# Shaping a nanobody interface against TonB

The target is TonB from Alphaproteobacteria, possibly just one domain of it. TonB proteins relay energy from the bacterial inner membrane to transporters in the outer membrane.

Target sequence: MMVCAGMVMAAGPMLAAPAAFAGDAGLVAKKRVAPVYPRGAERRKIEGHVVVTYNVNTDGSVSDVAVAEAVPEGVFDDAAVKAVSKWKYKPIESPVKGARAKIGFKLQS

Starting nanobody: QVQLVESGGGLVQAGGSLRLSCAASGYTSSIYQMGWFRQAPGKEREGVAAMEWSDGETLYADSVKGRFTISRDKGKNTVYLQMDSLKPEDTATYYCAAYIETRGGEFYYQWGQGTQVTVSS

Co-folded model of the target and the binder:
Amino acid sequence: MMVCAGMVMAAGPMLAAPAAFAGDAGLVAKKRVAPVYPRGAERRKIEGHVVVTYNVNTDGSVSDVAVAEAVPEGVFDDAAVKAVSKWKYKPIESPVKGARAKIGFKLQS
Amino acid sequence: QVQLVESGGGLVQAGGSLRLSCAASGYTSSIYQMGWFRQAPGKEREGVAAMEWSDGETLYADSVKGRFTISRDKGKNTVYLQMDSLKPEDTATYYCAAYIETRGGEFYYQWGQGTQVTVSS
């Protein structure tokens, strides 16, 4: 349970282990559902992002979706969680824990 | 990134048809969904039709079911919206959108510039 000041993980680079930390290392997406932009935020032209963490089960389904960061807080959280909860991956031999995704909310490219 | 180029908008009489096209170029392996949104003056932007890029599954707004058909040419990364039985209430700016993953791992909609559809009575 090594959680040093902030987010620095001490051991990762030493062994060149496959990095599941990036959310899609070794995972093959079957479906990535887009979030619904909250109408109030769209009307007020608020943009931002949410970083979620989640687990991928052996059948490819997603579970345990949680918000790690939200900017602004309380605006896009639910939309991101609802969308990522519907994501599907190709089945895998063992569960992946702690996958991450950054879900952006932008009104014009 | 992805660039989206829309075409096919215009003026049409009620009951008529139009076909919109949207071609994606650039980093197209990052696309997970393509579709169409619309926005009429004074109204919020609403989803019209979307297609999941992996399996071709489609979704439609209730207001357009049976009249609009989304289709694709996957080899050209192009999505089409066939709009039949057009009504004045379909008048709007139509935006192509692609749900993408950037090289930095962020997921969001990339938007086209929009094309105007005007349905006269």
């Amino acid at each position: 349970m090594m959680v040093c000041a902030g987010m620095v993980m001490a051991a990762g680079p030493m062994l060149a282990a496959p990095a599941a930390f990036a959310g899609d290392a070794g995972l093959v997406a079957k479906k990535r559902v887009a979030p619904v932009y909250p109408r109030g935020a769209e009307r007020r032209k608020i943009e931002g992002h949410v970083v979620v963490t989640y687990n991928v089960n052996t059948d490819g389904s997603v579970s345990d979706v949680a918000v790690a960061e939200a900017v602004p807080e309380g605006v896009f959280d639910d939309a991101a969680v609802k969308a990522v909860s519907k994501w599907k991956y190709k089945p895998i031999e063992s569960p992946v824990k702690g996958a991450r995704a950054k879900i952006g909310f932008k009104l014009q490219s | 990134q992805v660039q989206l180029v829309e075409s096919g908008g215009g003026l049409v009489q009620a009951g008529g048809s139009l076909r919109l096209s949207c071609a994606a170029s650039g980093y197209t392996s990052s696309i997970y969904q393509m579709g169409w949104f619309r926005q009429a003056p004074g109204k919020e932007r609403e989803g019209v039709a979307a297609m999941e890029w992996s399996d071709g599954e489609t979704l439609y707004a209730d207001s357009v079911k049976g009249r609009f058909t989304i289709s694709r040419d996957k080899g050209k990364n192009t999505v089409y919206l066939q709009m039949d039985s057009l009504k004045p209430e379909d008048t709007a700016t139509y935006y192509c959108a692609a749900y993408i993953e950037t090289r930095g791992g962020e997921f969001y909609y990339q938007w086209g510039q929009g094309t105007q559809v005007t349905v006269s009575s």

Every structure and every effect on binding here is computed, not measured. Residues are numbered sequentially along each chain, without an antibody numbering scheme.

The site on the target is rich in basic side chains. It includes a loop from K30 to P35, nearby W87, a helix carrying R39, E42 and R43, and a strand from K102 to G104 that leads into the C-terminal tail.

In the starting nanobody, F107 in the third binding loop, CDR3, pairs its backbone with that strand. CDR1 and CDR2 meet the target loop, while framework residues reach the helix and tail. Each mutant is made from the running best and compared with it.

## Y108→R

Our model suggests that Y108→R greatly enhances recognition of the target. In CDR3, the tyrosine lies against target G104 and K106, and arginine keeps both partners. The nanobody shifts, bringing its E44 near the like-charged target E42. These contacts do not explain the gain. The mutation is carried forward.

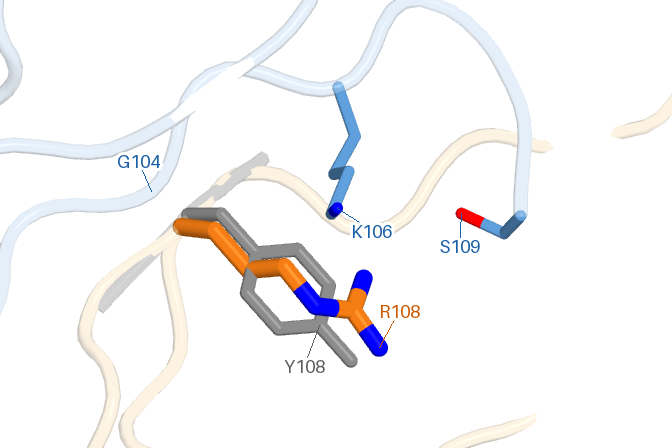
Y108→R beside target G104, K106 and S109, with the old side chain gray, the new one orange and target residues blue. These views use one predicted model apiece and draw its polar contacts as dashes; only those that persist from model to model count as bonds in the text.

## G105→D

The model suggests that G105→D leaves affinity far lower than before. This CDR3 glycine only grazes target K102. Aspartate meets target F21 and hydrogen-bonds to the backbone of A22, while its own backbone pairs with K102.

The nanobody also moves, gaining salt bridges to target K31 and R32 but losing the one between its E44 and target R39. Glycine may allow a loop shape that aspartate disturbs, at a cost the new contacts cannot repay.

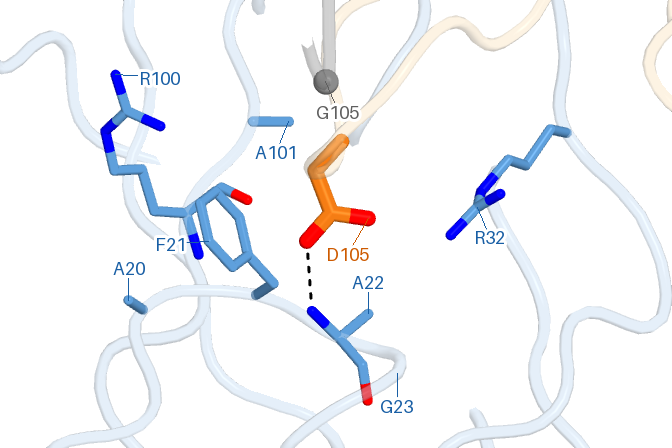
G105→D with target F21, A22, R32 and their neighbors.

## T102→G

The T102→G complex is predicted to be far less tight than that of the running best. This CDR3 threonine has no stable contact with the target, yet with glycine the nanobody cannot be placed reliably. Threonine may help organize the loop, which glycine would make more flexible.

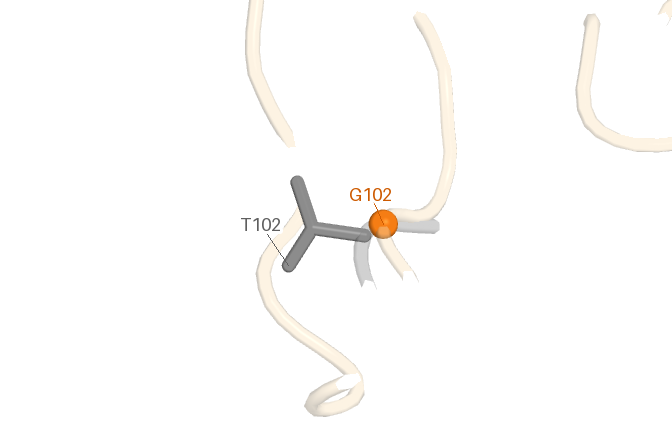
T102→G, with no target residue near enough to be drawn.

## F107→V

The F107→V mutant should, by prediction, bind much more tightly than the running best. Phenylalanine rests against target R32, W87, A101 and I103. Valine keeps only the first two, along with the backbone hydrogen bonds to target K102 and G104.

Elsewhere, binder Y32 reaches target A29, binder Y99 reaches target V33, and binder E101 forms a salt bridge with target R32, as it does in the starting design. The smaller, β-branched valine favors strand geometry and may let its neighbors settle closer. The running best now carries Y108→R + F107→V.

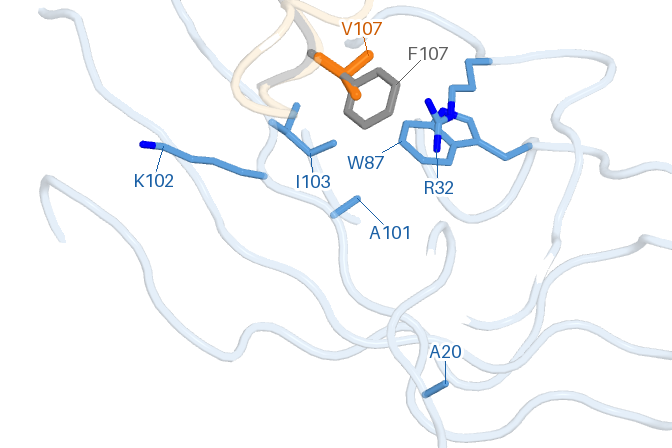
F107→V among target R32, W87, A101, K102 and I103.

## Y99→S

Our model suggests that Y99→S severely hinders recognition. This CDR3 tyrosine spreads across target R32, V33, A34 and P35, whereas the serine mutant has no dependable docked arrangement. Serine keeps a hydroxyl but probably offers too little surface to cover this loop.

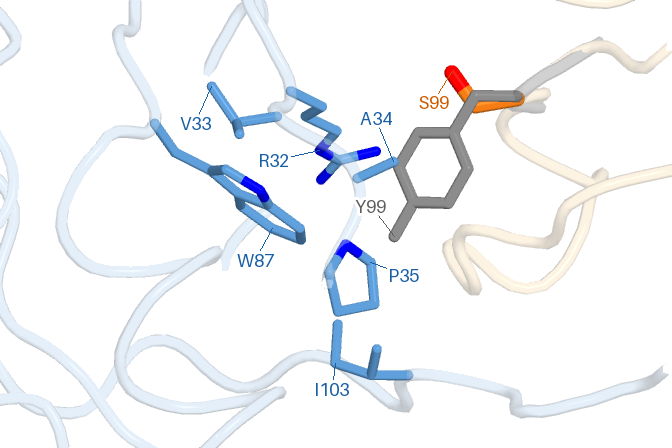
Y99→S laid onto the earlier design's pose, with target R32 to P35, W87 and I103.

## E106→Y

The model suggests that E106→Y leaves affinity much lower than before. Either CDR3 side chain lies against target K102 and G104, and binder G105 gains a backbone hydrogen bond to target K102. However, binder V107 loses contact with target R32 and W87, and binder R108 with target K106. The ring may displace its neighbors, and removing a negative charge near lysines may add to the cost.

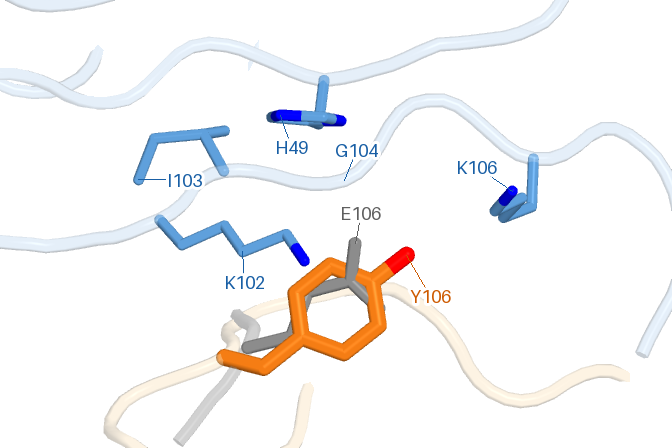
E106→Y with target H49, K102, I103, G104 and K106.

## V107→D

The V107→D complex is predicted to hold together far more weakly than that of the running best. Aspartate preserves the backbone pairing and touches target I103, but gives up valine's contacts with R32 and W87. Binder Y32 and Y99 also lose some of their hold on the target loop. Despite the nearby arginine, this partly nonpolar spot probably compensates a carboxylate poorly for lost water.

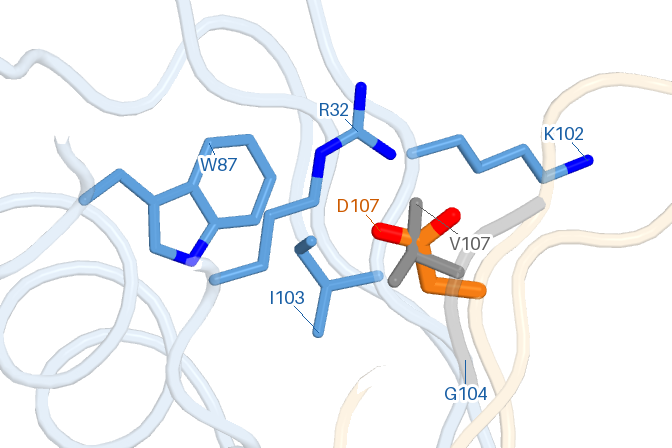
V107→D with target R32, W87 and K102 to G104.

## V107→Y

The V107→Y mutant is expected to bind far less tightly than the running best. Tyrosine keeps valine's partners, adds target A101 and I103, and hydrogen-bonds to target R32. Yet binder Y32 loses target A29, binder Y99 loses target R32 and V33, and the charge of binder R108 comes near that of target K106. Like phenylalanine, this large ring seems to make local contacts at its neighbors' expense.

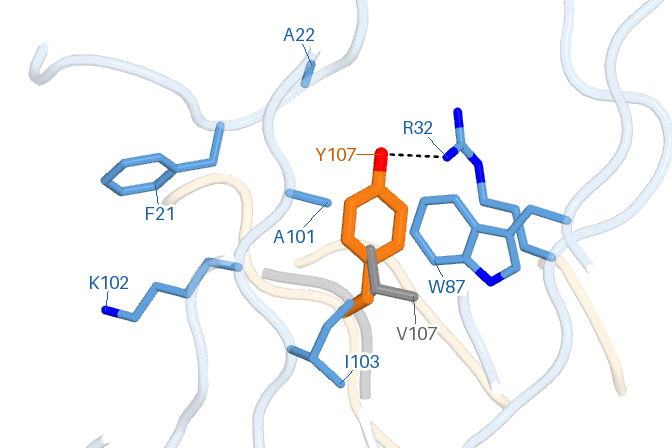
V107→Y with target R32, W87, A101, I103 and nearby residues.

## Y99→H

Our model suggests that Y99→H strongly impairs recognition. Tyrosine's coverage of target R32 to P35 gives way to a complex too uncertain to interpret. Histidine is aromatic, but its ring may be too small or too polar for this surface.

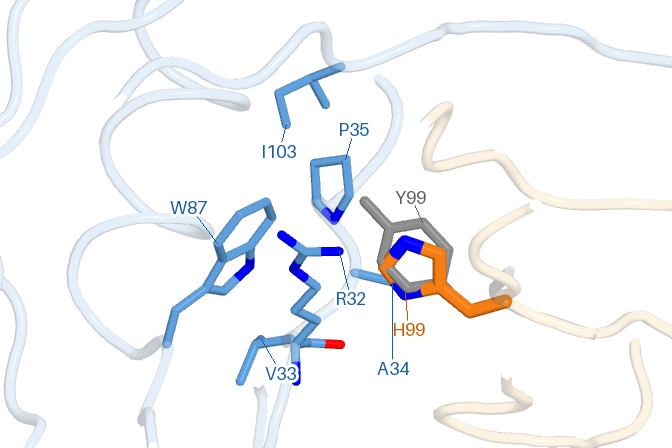
Y99→H laid onto the earlier design's pose, beside target R32 to P35, W87 and I103.

## Y109→Q

The model suggests that Y109→Q leaves affinity lower than before. The CDR3 tyrosine sits against target A34, while glutamine only brushes A34, K106 and S109 of the target. Binder R108 also loses its contact with target K106. A flexible polar chain is probably a poorer cover for alanine's methyl group than a flat ring.

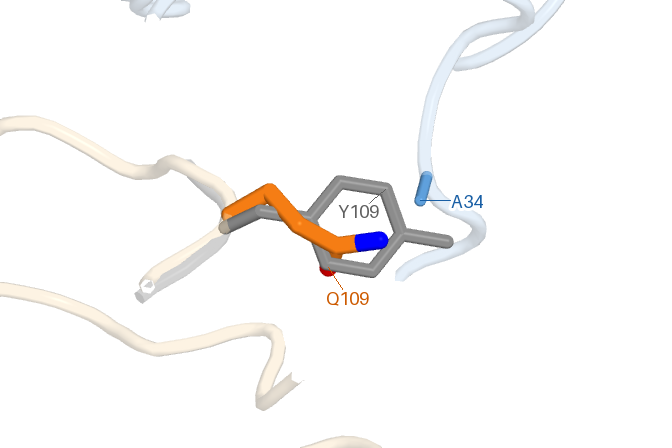
Y109→Q beside target A34.

## S54→G

The S54→G complex is predicted to be about as tight as that of the running best. In CDR2, serine hydrogen-bonds to the backbone of target K30, and glycine makes no lasting contact. That bond appears to add little, perhaps because water can replace it. With no gain, S54 stays.

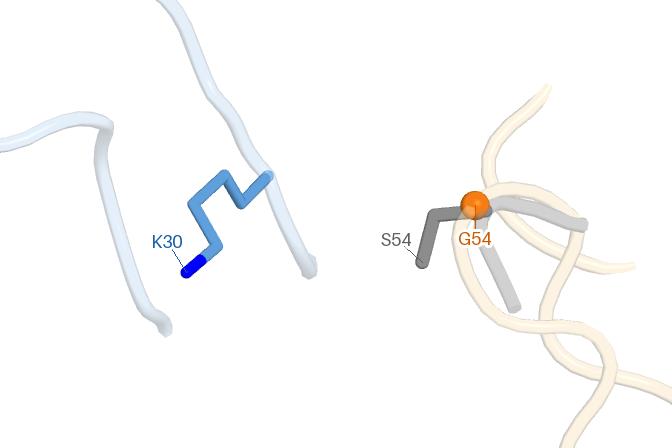
S54→G beside target K30.

## V107→P

The V107→P mutant should, by prediction, bind far more weakly than the running best. Valine pairs its backbone with target K102 and G104, but with proline no trustworthy placement emerges. Proline lacks an amide hydrogen and restricts the backbone, so it probably breaks the strand pairing.

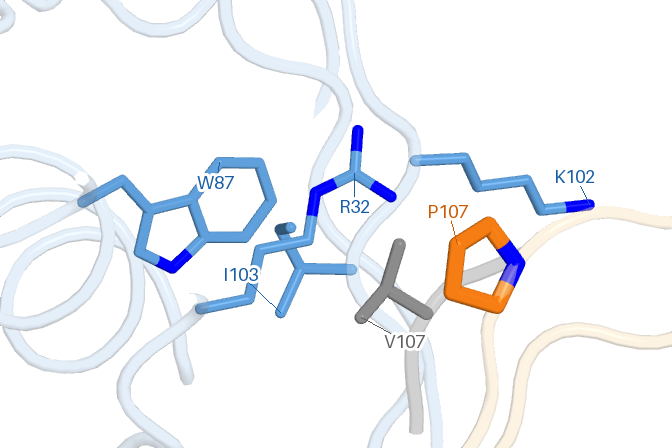
V107→P laid onto the earlier design's pose, with target R32, W87, K102 and I103.

## Y99→W

Our model suggests that Y99→W has little effect on recognition. Tryptophan covers target R32 to P35 as tyrosine does, reaches target I103 and hydrogen-bonds to the backbone of R32. Meanwhile, binder V107 loses target R32 and W87, and binder Y32 loses target A29. The gains and losses plausibly cancel, and Y99 is retained.

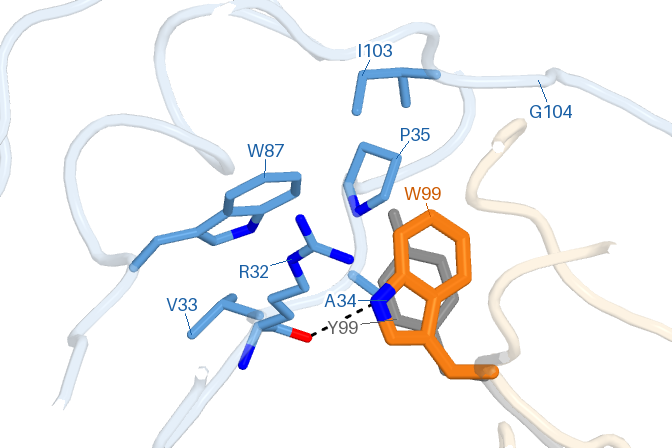
Y99→W with target R32 to P35, W87, I103 and G104.

## Y99→R

The model suggests that Y99→R leaves affinity far lower than before. Tyrosine's seat on the target loop is replaced by no reliable binding arrangement. Arginine is large, so size alone seems insufficient. It lacks a broad aromatic ring and would bring positive charge toward target R32.

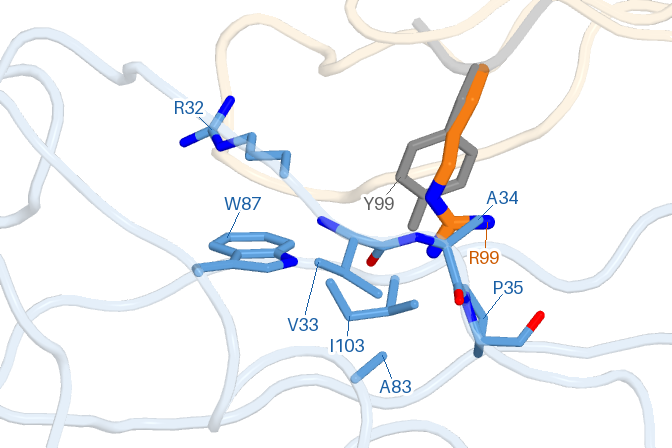
Y99→R laid onto the earlier design's pose, with target R32 to P35, A83, W87 and I103.

## E52→Y

The E52→Y complex is computed to be roughly as tight as that of the running best. Both CDR2 side chains lean on target K31, although the mutant loses the contacts of binder Y32 with target A29 and binder Y99 with target V33. A negative charge seems dispensable here, but with no improvement E52 remains.

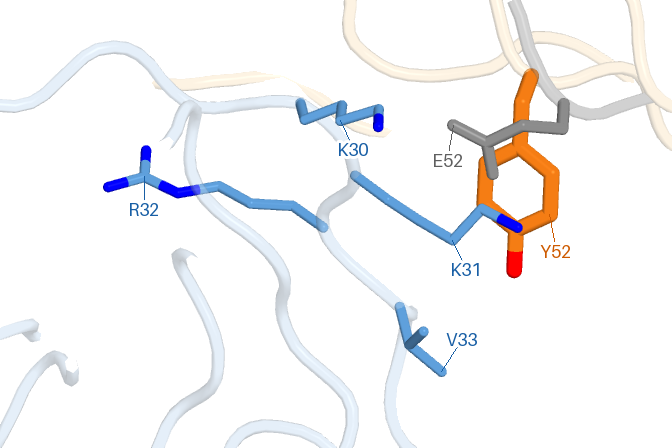
E52→Y beside target K30 to V33.

## Y109→L

The Y109→L mutant is expected to bind much less tightly than the running best. Where tyrosine rests on target A34, leucine only skims it and target S109. The nanobody shifts, separating its Y32 from target A29 and its V107 from target R32. Since polar glutamine and nonpolar leucine both fall short, the ring's shape and reach probably matter.

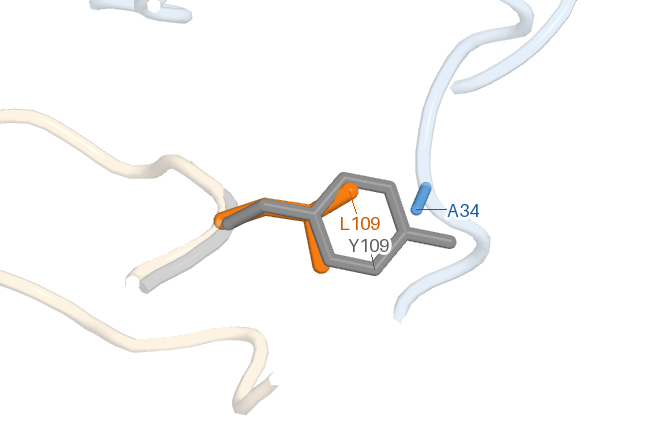
Y109→L beside target A34.

## E57→D

Our model suggests that E57→D leaves recognition essentially unchanged. The CDR2 glutamate forms a salt bridge with target K31, while aspartate, one methylene shorter, holds no steady contact. The bridge may contribute little, or a nearby negative charge may suffice. E57 is kept.

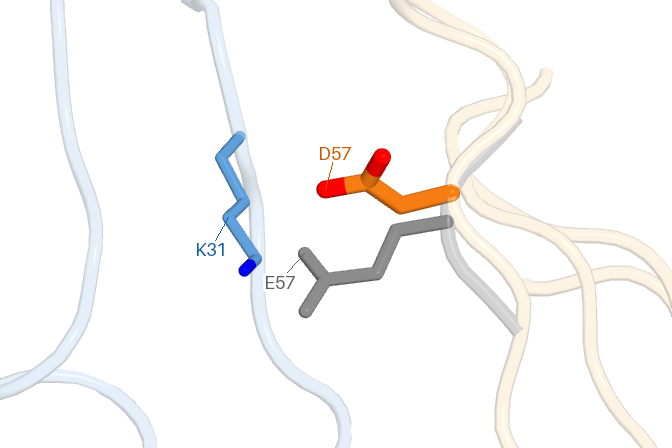
E57→D beside target K31.

## Y32→E

The model suggests that Y32→E lowers affinity for the target. This CDR1 tyrosine lies against target A29 and R32 and hydrogen-bonds to the latter. Glutamate trades these contacts for a salt bridge with R32. Binder S54 loses its bond to target K30, and binder Y99 loses target R32 and V33. Charge pairing apparently cannot replace the support the ring provides.

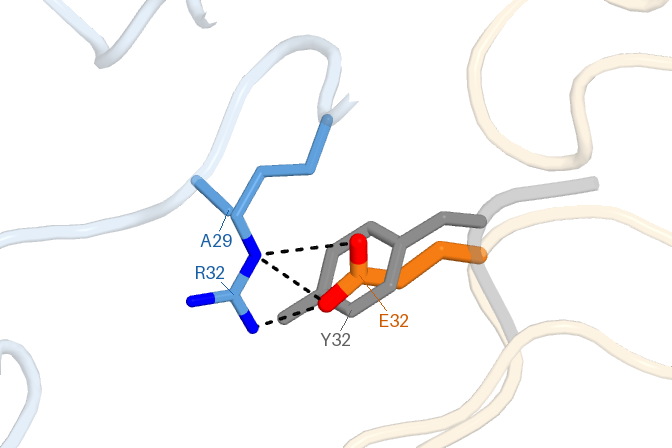
Y32→E with target A29 and R32.

## What this target wants from a binder

The best design overall is Y108→R + F107→V, predicted to bind far better than the starting nanobody, with a confidently modelled interface.

Final sequence: QVQLVESGGGLVQAGGSLRLSCAASGYTSSIYQMGWFRQAPGKEREGVAAMEWSDGETLYADSVKGRFTISRDKGKNTVYLQMDSLKPEDTATYYCAAYIETRGGEVRYQWGQGTQVTVSS

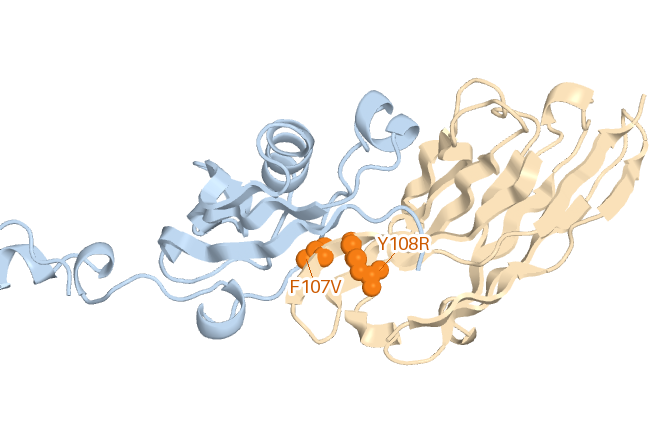
The final complex, with the target pale blue, the binder pale orange and the side chains from Y108→R + F107→V as orange spheres.

The predictions favor a CDR3 that pairs its backbone with target K102 and G104 through binder position 107. Compact, nonpolar valine does best there, resting against target R32 and W87, while large rings, aspartate and proline are disfavored. At binder position 108, arginine is preferred to tyrosine, for reasons the contacts leave open.

Along the target loop, they favor broad aromatic side chains on the binder: tyrosine or tryptophan at 99, and tyrosine at 32 and 109. They also favor keeping binder T102, G105 and E106, possibly to preserve the shape of CDR3, though each is tested with only one replacement. CDR2 positions 52, 54 and 57 each tolerate the mutation tried.

Finally, the predictions caution against adding acidic residues merely because the site is basic, or adding bulk merely to gain contacts. They tend to favor side chains that fit while leaving their neighbors in place against the target.